Designing a minibinder against a MIP18 family-like domain-containing protein

The surface this binder covered on its target, a MIP18 family-like domain-containing protein, was mostly helical, with loops along its edges. It mixed small and nonpolar side chains with uncharged polar ones, and had several glutamates and a tyrosine nearby. The 91-residue minibinder lay against it with its second and third helices. All structures and binding effects here are model predictions, so experiments might show something different.

Target sequence: MKPTSENQMEELKGLIMTALEQVIDPELNIDIVNLGLVYAIELVDENRCVIKLTLTTMGCPLADTITNDIMTAMQSIPEITSTEVKLVWYPAWDTSRMSRYARIALGVR

Starting binder: SPEELRRAREFLRRFMRRMRREFREFLRRFRRNPFLTLYDFRELARRLFYEFVEEIKRRFGNSPAAREVLREFLLGFKRLTKETDREIEAQ

Co-folded model of the target and the binder:
């Protein structure tokens, strides 16, 4: 089940994004995609995915929880046999990265 | 195997019918209850997402049948949740 074309790769990334929308930040109760915490989804070797993730604050307990939830959600993507979550801190996160849904939900302009 | 794929697809069809039913029931409640929100819908959707993934893994493991129906589920899940999100936001 390997993606073999540009359209298949784009669809796979869309499915990954859908799976990541099921991962919530436990403090804000909004998913990590709408919060703008997913900086990149990189497909390596057709079966390996590197997800570049940031956090709104530097905290080890929150990072572990979200990382574990990402690993669980990625079980829904059959083409991906290996997922790596890399925490990145640049560029710094701010509320401009949030979707309209997230901004309304959290009362942010 | 062909039999395993048929069983996995039947499970998918039943689960999708249930999910559509639960989403319609949520919409009916949403229209009558001012305390329900888009967040409550997304929590319902998230619960069903993980339920399907766990059940497919339990029943079919990492078989080719499981992989095929997981892809079909994700496409349907994405489409149905977006449609329902839009109906909620239109309120």
């Amino acid at each position: 089940m390997k993606p073999t074309s540009e359209n298949q790769m784009e669809e796979l990334k869309g499915l990954i994004m859908t799976a990541l929308e099921q991962v919530i930040d436990p403090e804000l109760n909004i998913d990590i995609v709408n919060l703008g915490l997913v900086y990149a989804i990189e497909l390596v070797d057709e079966n390996r995915c590197v997800i570049k993730l940031t956090l709104t604050t530097m905290g080890c307990p929150l990072a572990d929880t979200i990382t574990n939830d990402i690993m669980t959600a990625m079980q829904s993507i059959p083409e991906i046999t290996s997922t790596e979550v890399k925490l990145v801190w640049y560029p710094a996160w701010d509320t401009s990265r949030m979707s309209r849904y997230a901004r309304i939900a959290l009362g942010v302009r | 195997s062909p039999e395993e794929l048929r069983r996995a697809r039947e499970f998918l069809r039943r689960f999708m019918r249930r999910m559509r039913r639960e989403f319609r029931e949520f919409l009916r409640r949403f229209r009558r209850n001012p305390f329900l929100t888009l967040y409550d819908f997304r929590e319902l959707a998230r619960r069903l997402f993980y339920e399907f993934v766990e059940e497919i893994k339990r029943r079919f493991g990492n078989s080719p049948a499981a992989r095929e129906v997981l892809r079909e589920f994700l496409l349907g899940f994405k489409r149905l949740t977006k449609e329902t999100d839009r109906e909620i936001e239109a309120q």

Each variant made two changes to the baseline, meaning the best design up to that point. Changed residues always belong to the binder, and the partners they touched belong to the target.

1. Pro64Ala and Leu74Lys both fell in helix 3, where Pro64 had no lasting partner and Leu74 rested against Leu15 and Ser76. The variant was predicted to bind far worse. No reliable pose emerged, possibly because lysine brought a charge up against the nonpolar target Leu15.

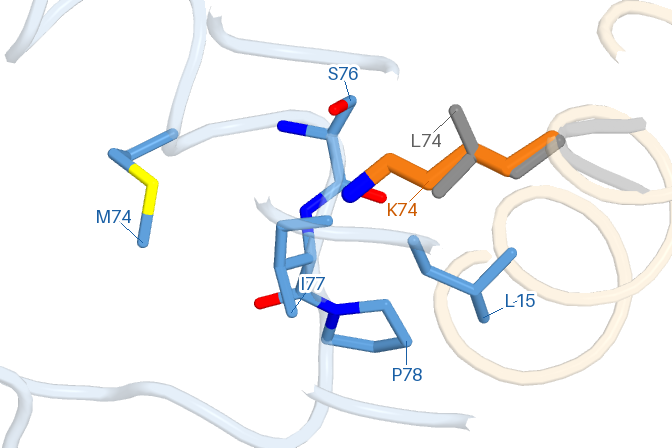
Leu74Lys overlaid on the baseline pose near target Leu15 and Ser76, with the old side chain gray, the new one orange and target residues blue. Here and below, any dashes link polar atoms that lie close in one sampled model; only those that persist from model to model count as bonds in the text.

2. Tyr50Met in helix 2 came with Lys78Ser in helix 3. Tyr50 hydrogen-bonded to the Gln22 backbone and lay against Gln22, Thr72 and Ala73, while Lys78 only grazed Gly14 and Thr18. The pair was computed to be highly unfavorable. The binder's placement became uncertain, perhaps because methionine has neither tyrosine's ring nor its hydroxyl.

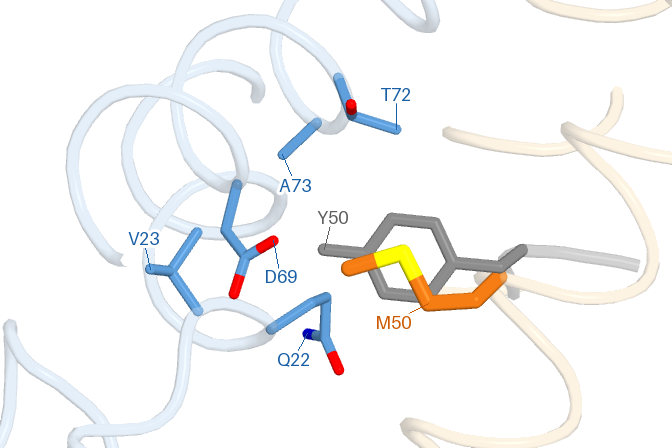
Tyr50Met with target Gln22, Thr72 and Ala73.

3. Phe49Trp enlarged a helix 2 ring nestled among Ala19, Gln22 and Ser76, and Arg67Gln shortened a helix 3 side chain touching Pro78. This was expected to reduce affinity sharply. No convincing complex formed in the model. Tryptophan may have been too bulky, though the arginine's loss could also have mattered.

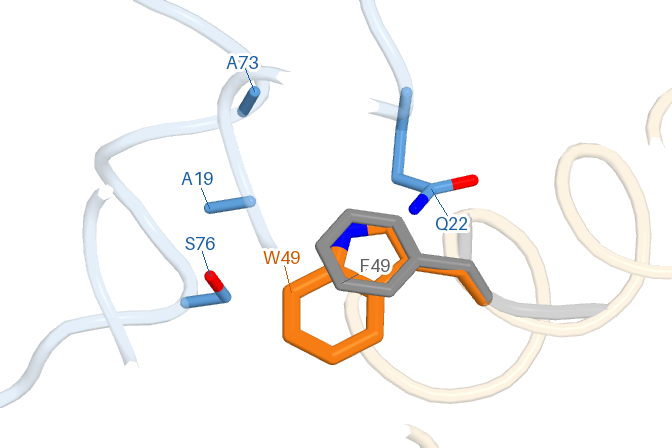
Phe49Trp overlaid on the baseline pose, among target Ala19, Gln22 and Ser76.

4. Phe49Ile replaced the same ring, next to Ala19, Gln22 and Ser76, and Pro64Ser replaced the proline that lacked a steady contact. The result was predicted to be strongly deleterious, with no dependable pose. A branched side chain probably could not fill the space as a flat ring did.

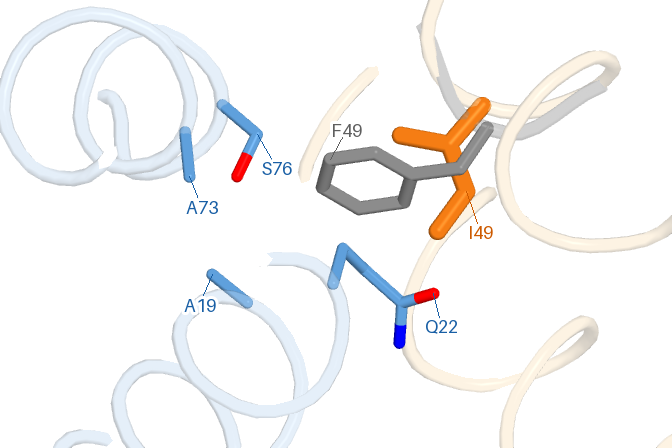
Phe49Ile on the baseline pose, near target Ala19, Ala73 and Ser76.

5. Tyr39His altered a helix 2 contact with Asn29, while Arg71Ser replaced the helix 3 arginine that formed a salt bridge with Glu79. Together they were predicted to be very harmful. The binding mode was left unresolved. Losing the charge pair was a plausible cause, but neither change was tested alone.

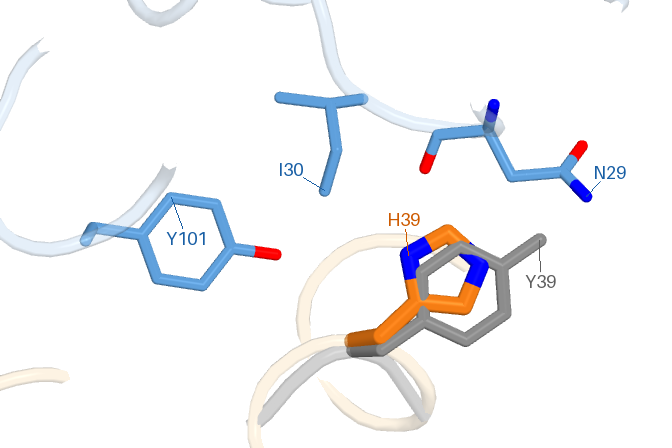
Tyr39His on the baseline pose, beside target Asn29, Ile30 and Tyr101.

6. Phe49Lys and Phe77His replaced two rings that both touched Gln22. Phe49 also met Ala19 and Ser76, and Phe77, in helix 3, met Thr18. This variant was predicted to bind much worse and could not be placed reliably. Polar side chains were presumably poor substitutes for this nonpolar cover.

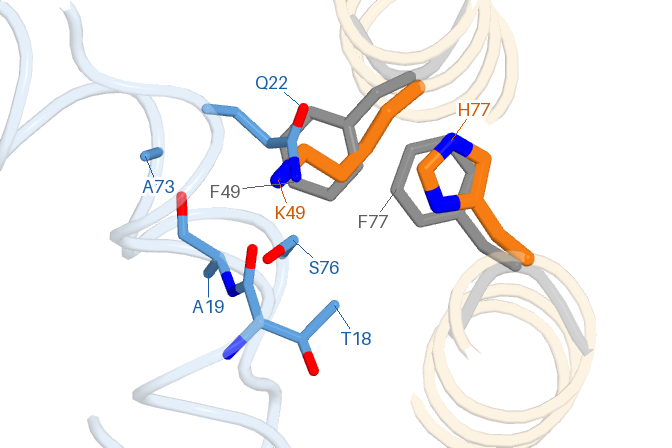
Phe49Lys and Phe77His on the baseline pose, with target Thr18, Ala19 and Gln22.

7. Phe49Asp and Tyr50Trp changed the neighboring rings that together covered Ala19, Gln22, Thr72, Ala73 and Ser76. The combination was computed to be strongly unfavorable, and no clear pose remained. Burying a carboxylate is costly, and tryptophan probably could not reproduce tyrosine's bond to the target backbone.

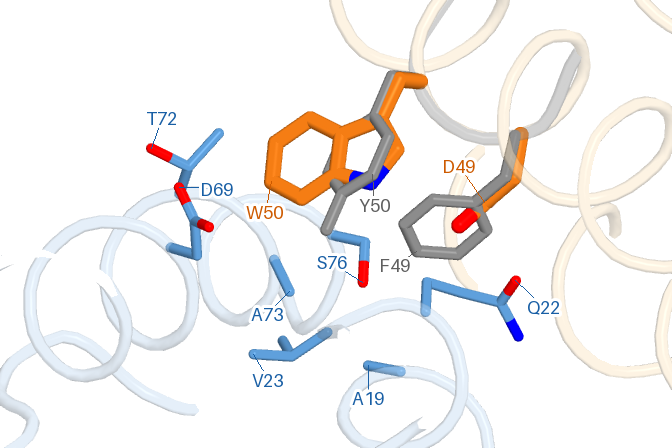
Phe49Asp and Tyr50Trp on the baseline pose, facing target Gln22, Ala73 and Ser76.

8. Arg46His changed a helix 2 residue lying along Gln22 and Ile24, and Leu75Arg changed a helix 3 residue touching Leu15. They were expected to reduce affinity greatly. The new contacts could not be read with confidence, but histidine may have lacked the reach of Arg46.

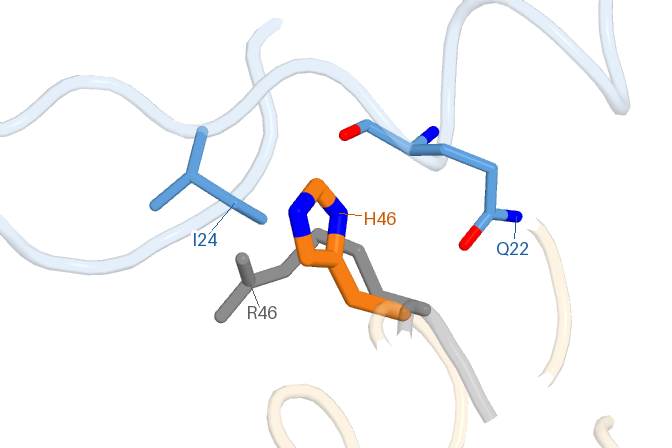
Arg46His with target Gln22 and Ile24.

9. Arg42Asp and Arg46Val removed two helix 2 arginines, the first against Tyr101 and the second against Gln22 and Ile24. This was predicted to be severely deleterious, without a trustworthy pose. Shorter side chains likely gave up packing, and an added negative charge may have suited this acidic target poorly.

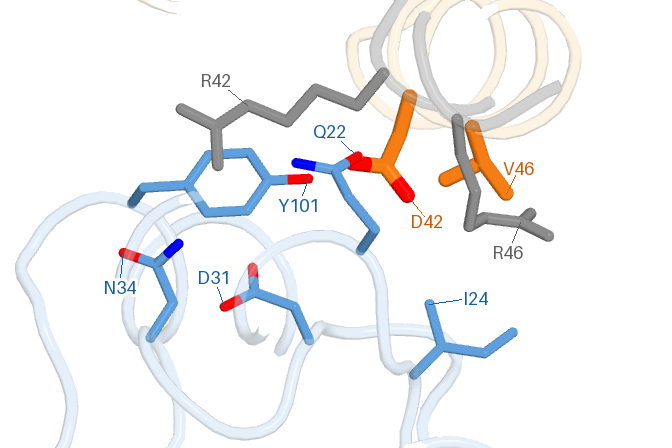
Arg42Asp and Arg46Val on the baseline pose, near target Ile24, Asp31 and Tyr101.

10. Tyr50His replaced the ring that bonded to the Gln22 backbone and covered Thr72 and Ala73. Val53Leu enlarged a helix 2 contact with Gln75 and Ser76. The variant was predicted to bind far worse, and its position was uncertain. Histidine may have been too short for the bond, or leucine too large for its site.

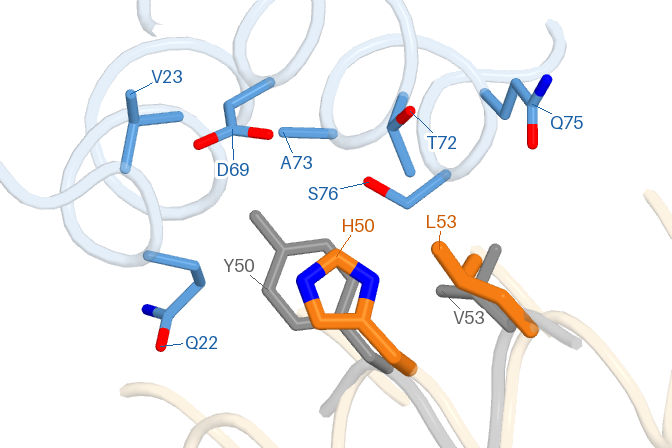
Tyr50His and Val53Leu with target Gln22, Gln75 and Ser76.

11. Arg46Gly removed the side chain along Gln22 and Ile24, and Leu75Lys replaced the leucine on Leu15. The pair was predicted to be very harmful. No credible pose was found. Glycine offers no side-chain packing and tends to loosen helices, so it may have contributed in both ways.

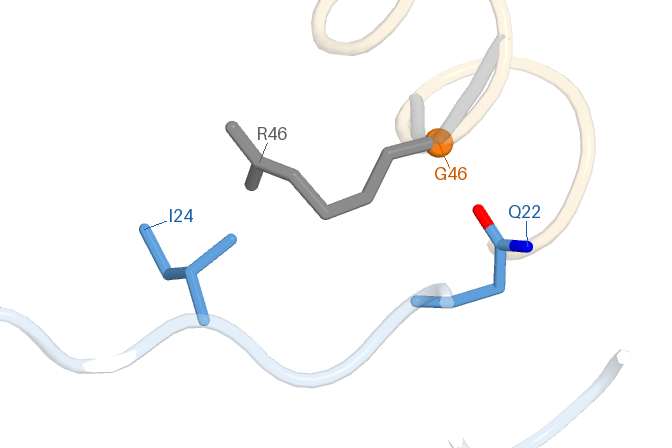
Arg46Gly on the baseline pose, beside target Gln22 and Ile24.

12. Arg42Lys kept the positive charge next to Tyr101, and Lys78Gln replaced the lysine that brushed Gly14 and Thr18. These changes were expected to enhance affinity greatly, and both entered the baseline. Lys42 stayed against Tyr101, while Gln78 hydrogen-bonded to Thr18 and the Gly14 backbone and leaned on Leu15. Binder Tyr39 also gained a contact with Ile30. The closer fit at position 78 seemed the likeliest reason, although it was not isolated.

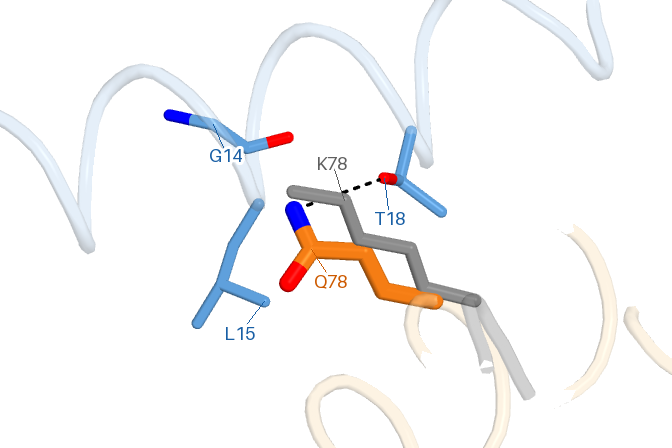
Lys78Gln with target Gly14, Leu15 and Thr18.

13. Leu74Tyr enlarged a residue now touching Leu15, Ser76 and Ile77, and Phe77Ser removed the binder's ring from Thr18 and Gln22. The outcome was computed to be highly unfavorable. The model settled on no firm arrangement, perhaps because one change crowded the interface while the other left a gap.

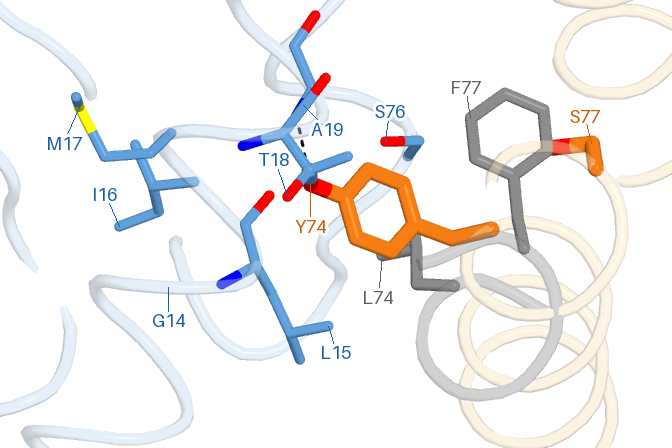
Leu74Tyr and Phe77Ser with target Leu15, Thr18 and Ser76.

14. Tyr39His and Leu75Arg were next tried together, with Tyr39 resting on Ile30 and Tyr101 and Leu75 on Leu15. The variant was predicted to bind better and became the baseline. His39 kept the Tyr101 contact. Arg75 stayed against Leu15 and formed a salt bridge with Glu11, while binder Arg71 lost its contacts with those two residues. Arginine probably suited position 75 because its stem could cover the leucine while its tip reached the acid. Both changes had appeared in variants 5 and 8, which suggested that their partners there, Arg71Ser and Arg46His, were the problem, though the baseline had also changed.

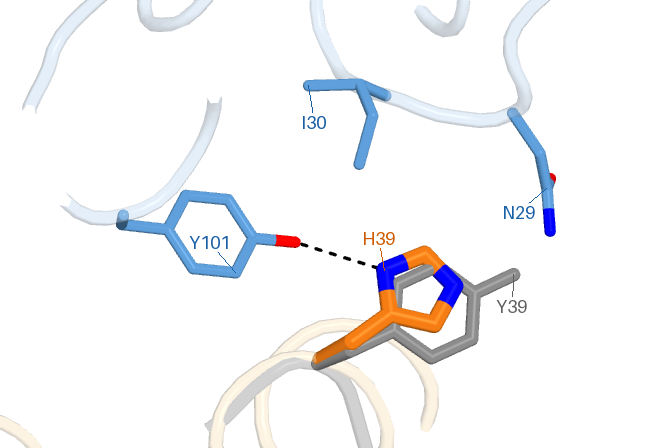
Tyr39His with target Asn29, Ile30 and Tyr101.

15. His39Ser shortened the residue against Tyr101, and Phe49Asn replaced the ring among Ala19, Gln22 and Ser76. This was predicted to be strongly deleterious and gave no reliable complex. Small polar groups probably left both sites underfilled, and the result matched every earlier replacement of Phe49.

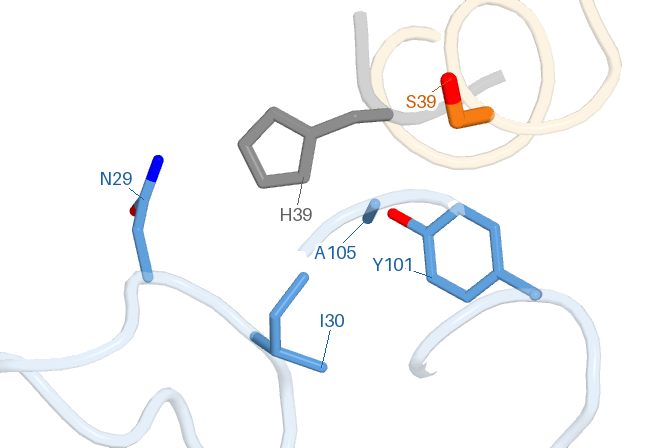
His39Ser with target Asn29, Ile30 and Tyr101.

16. Leu74Ala trimmed the side chain on Leu15, Ser76 and Ile77, and Gln78His replaced the glutamine bonded to Gly14 and Thr18. The pair was predicted to be beneficial and was carried forward. Ala74 only skimmed Leu15 and Ser76, while His78 lay against Leu15 and Thr18 and kept a hydrogen bond to Thr18. Elsewhere on the binder, Phe49 gained contact with Ala73, Tyr50 with Thr72, and Arg75 added a salt bridge to Glu79. The smaller alanine may have let the helices settle differently, but the histidine could equally have contributed.

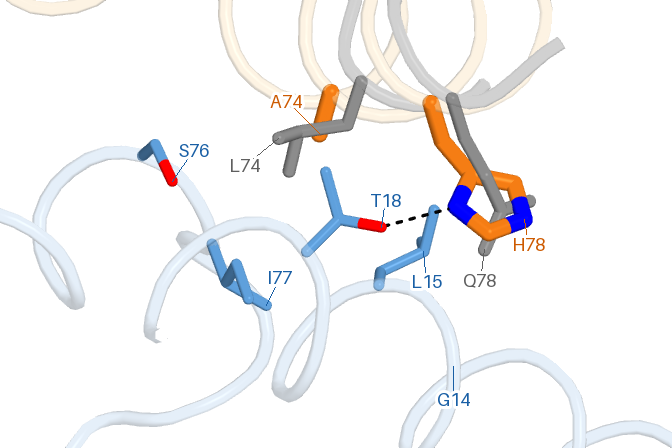
Leu74Ala and Gln78His with target Leu15, Thr18 and Ser76.

17. His39Trp and Lys42Ile changed two residues touching Tyr101. By now His39 also touched Asn29 and hydrogen-bonded to both partners. The changes were expected to reduce affinity sharply, and the pose became doubtful. Tryptophan may have disrupted those bonds, and isoleucine lacked lysine's reach and charge.

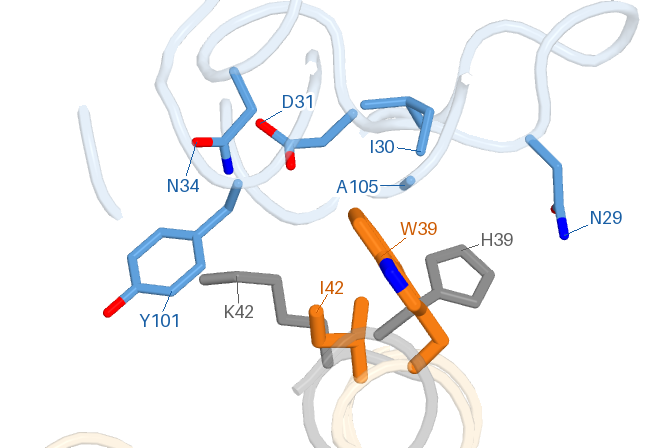
His39Trp and Lys42Ile with target Asn29, Asp31 and Tyr101.

18. Lys42His replaced the lysine on Tyr101, and Lys82Phe replaced a helix 3 lysine that formed a salt bridge with Glu21. This was computed to be very unfavorable. No well-defined complex resulted. Phenylalanine could not keep the salt bridge, and losing two positive charges probably weakened attraction to the acidic surface.

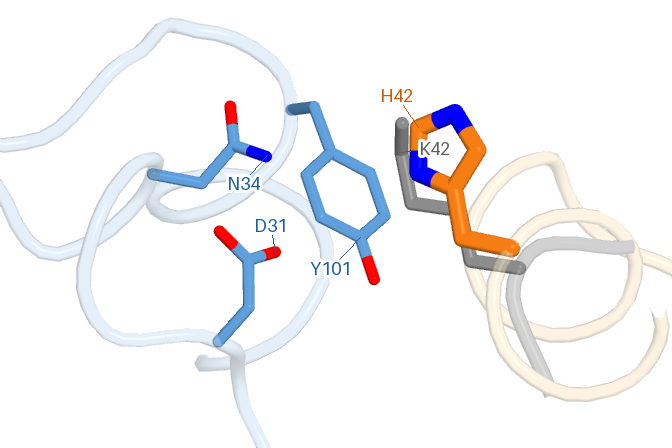
Lys42His on the baseline pose, near target Asp31, Asn34 and Tyr101.

19. Tyr50His again replaced the tyrosine on Gln22, Thr72 and Ala73, this time with Leu70Trp at a helix 3 contact with Pro78. The variant was predicted to bind much worse, and the binder shifted. Trp70 reached Leu15, Ile77 and Pro78, and binder Arg67 and Arg71 picked up Glu79 and Leu15, respectively. However, His50 scarcely reached Gln22, binder Phe49 lost Ala73 and Ser76, and binder Glu43 lost its hydrogen bond to Asn29. The gains along helix 3 apparently could not offset the losses along helix 2.

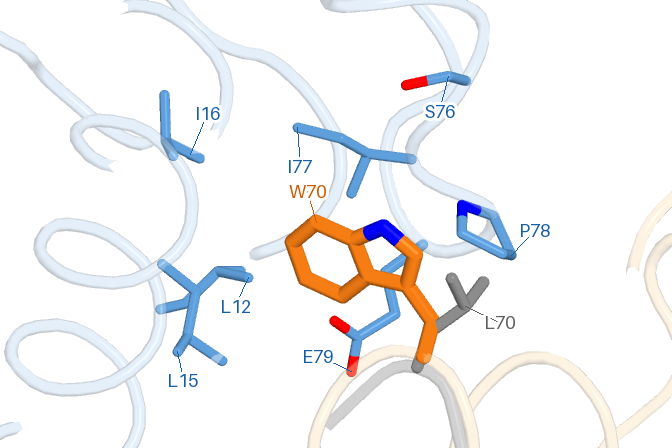
Leu70Trp near target Leu15, Ile77 and Pro78, with the baseline binder overlaid on the new pose.

The best design overall was variant 16, which carried Tyr39His, Arg42Lys, Leu74Ala, Leu75Arg and Lys78His relative to the start. It was predicted to bind far better than the starting binder, and its interface was modelled with confidence.

Final binder: SPEELRRAREFLRRFMRRMRREFREFLRRFRRNPFLTLHDFKELARRLFYEFVEEIKRRFGNSPAAREVLREFARGFHRLTKETDREIEAQ

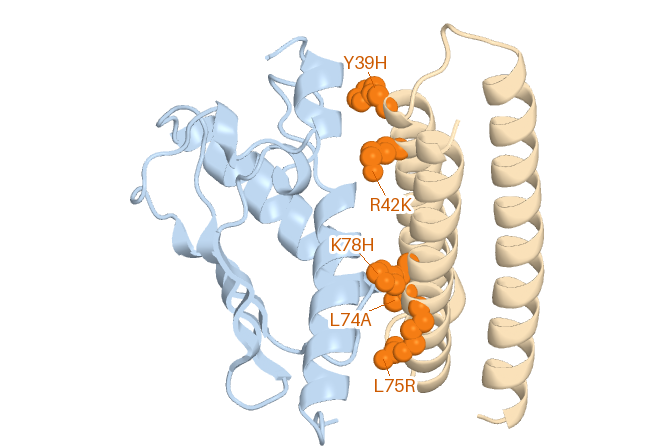
The final complex, with the target pale blue, the binder pale orange and side chains that differ from the start as orange spheres.

For this target, the predictions favored an aromatic center of binder Phe49, Tyr50 and Phe77 around target Gln22, with the tyrosine bonded to the backbone and the long Arg46 alongside. Around that center they favored positive side chains facing glutamates: Arg71 with Glu79, Arg75 with Glu11 and Glu79, and Lys82 with Glu21. Residues able to pack and hydrogen-bond at once suited binder position 78 (histidine or glutamine, by Leu15 and Thr18) and position 39 (histidine, by Asn29 and Tyr101). A long basic residue suited position 42, and alanine was enough at 74.

The predictions argued against resizing the central rings or making them more polar, shortening Arg46, removing the salt bridges to Glu79 and Glu21, or putting a charge or a large ring at position 74. Because every change came paired with another, these preferences are inferences about individual positions.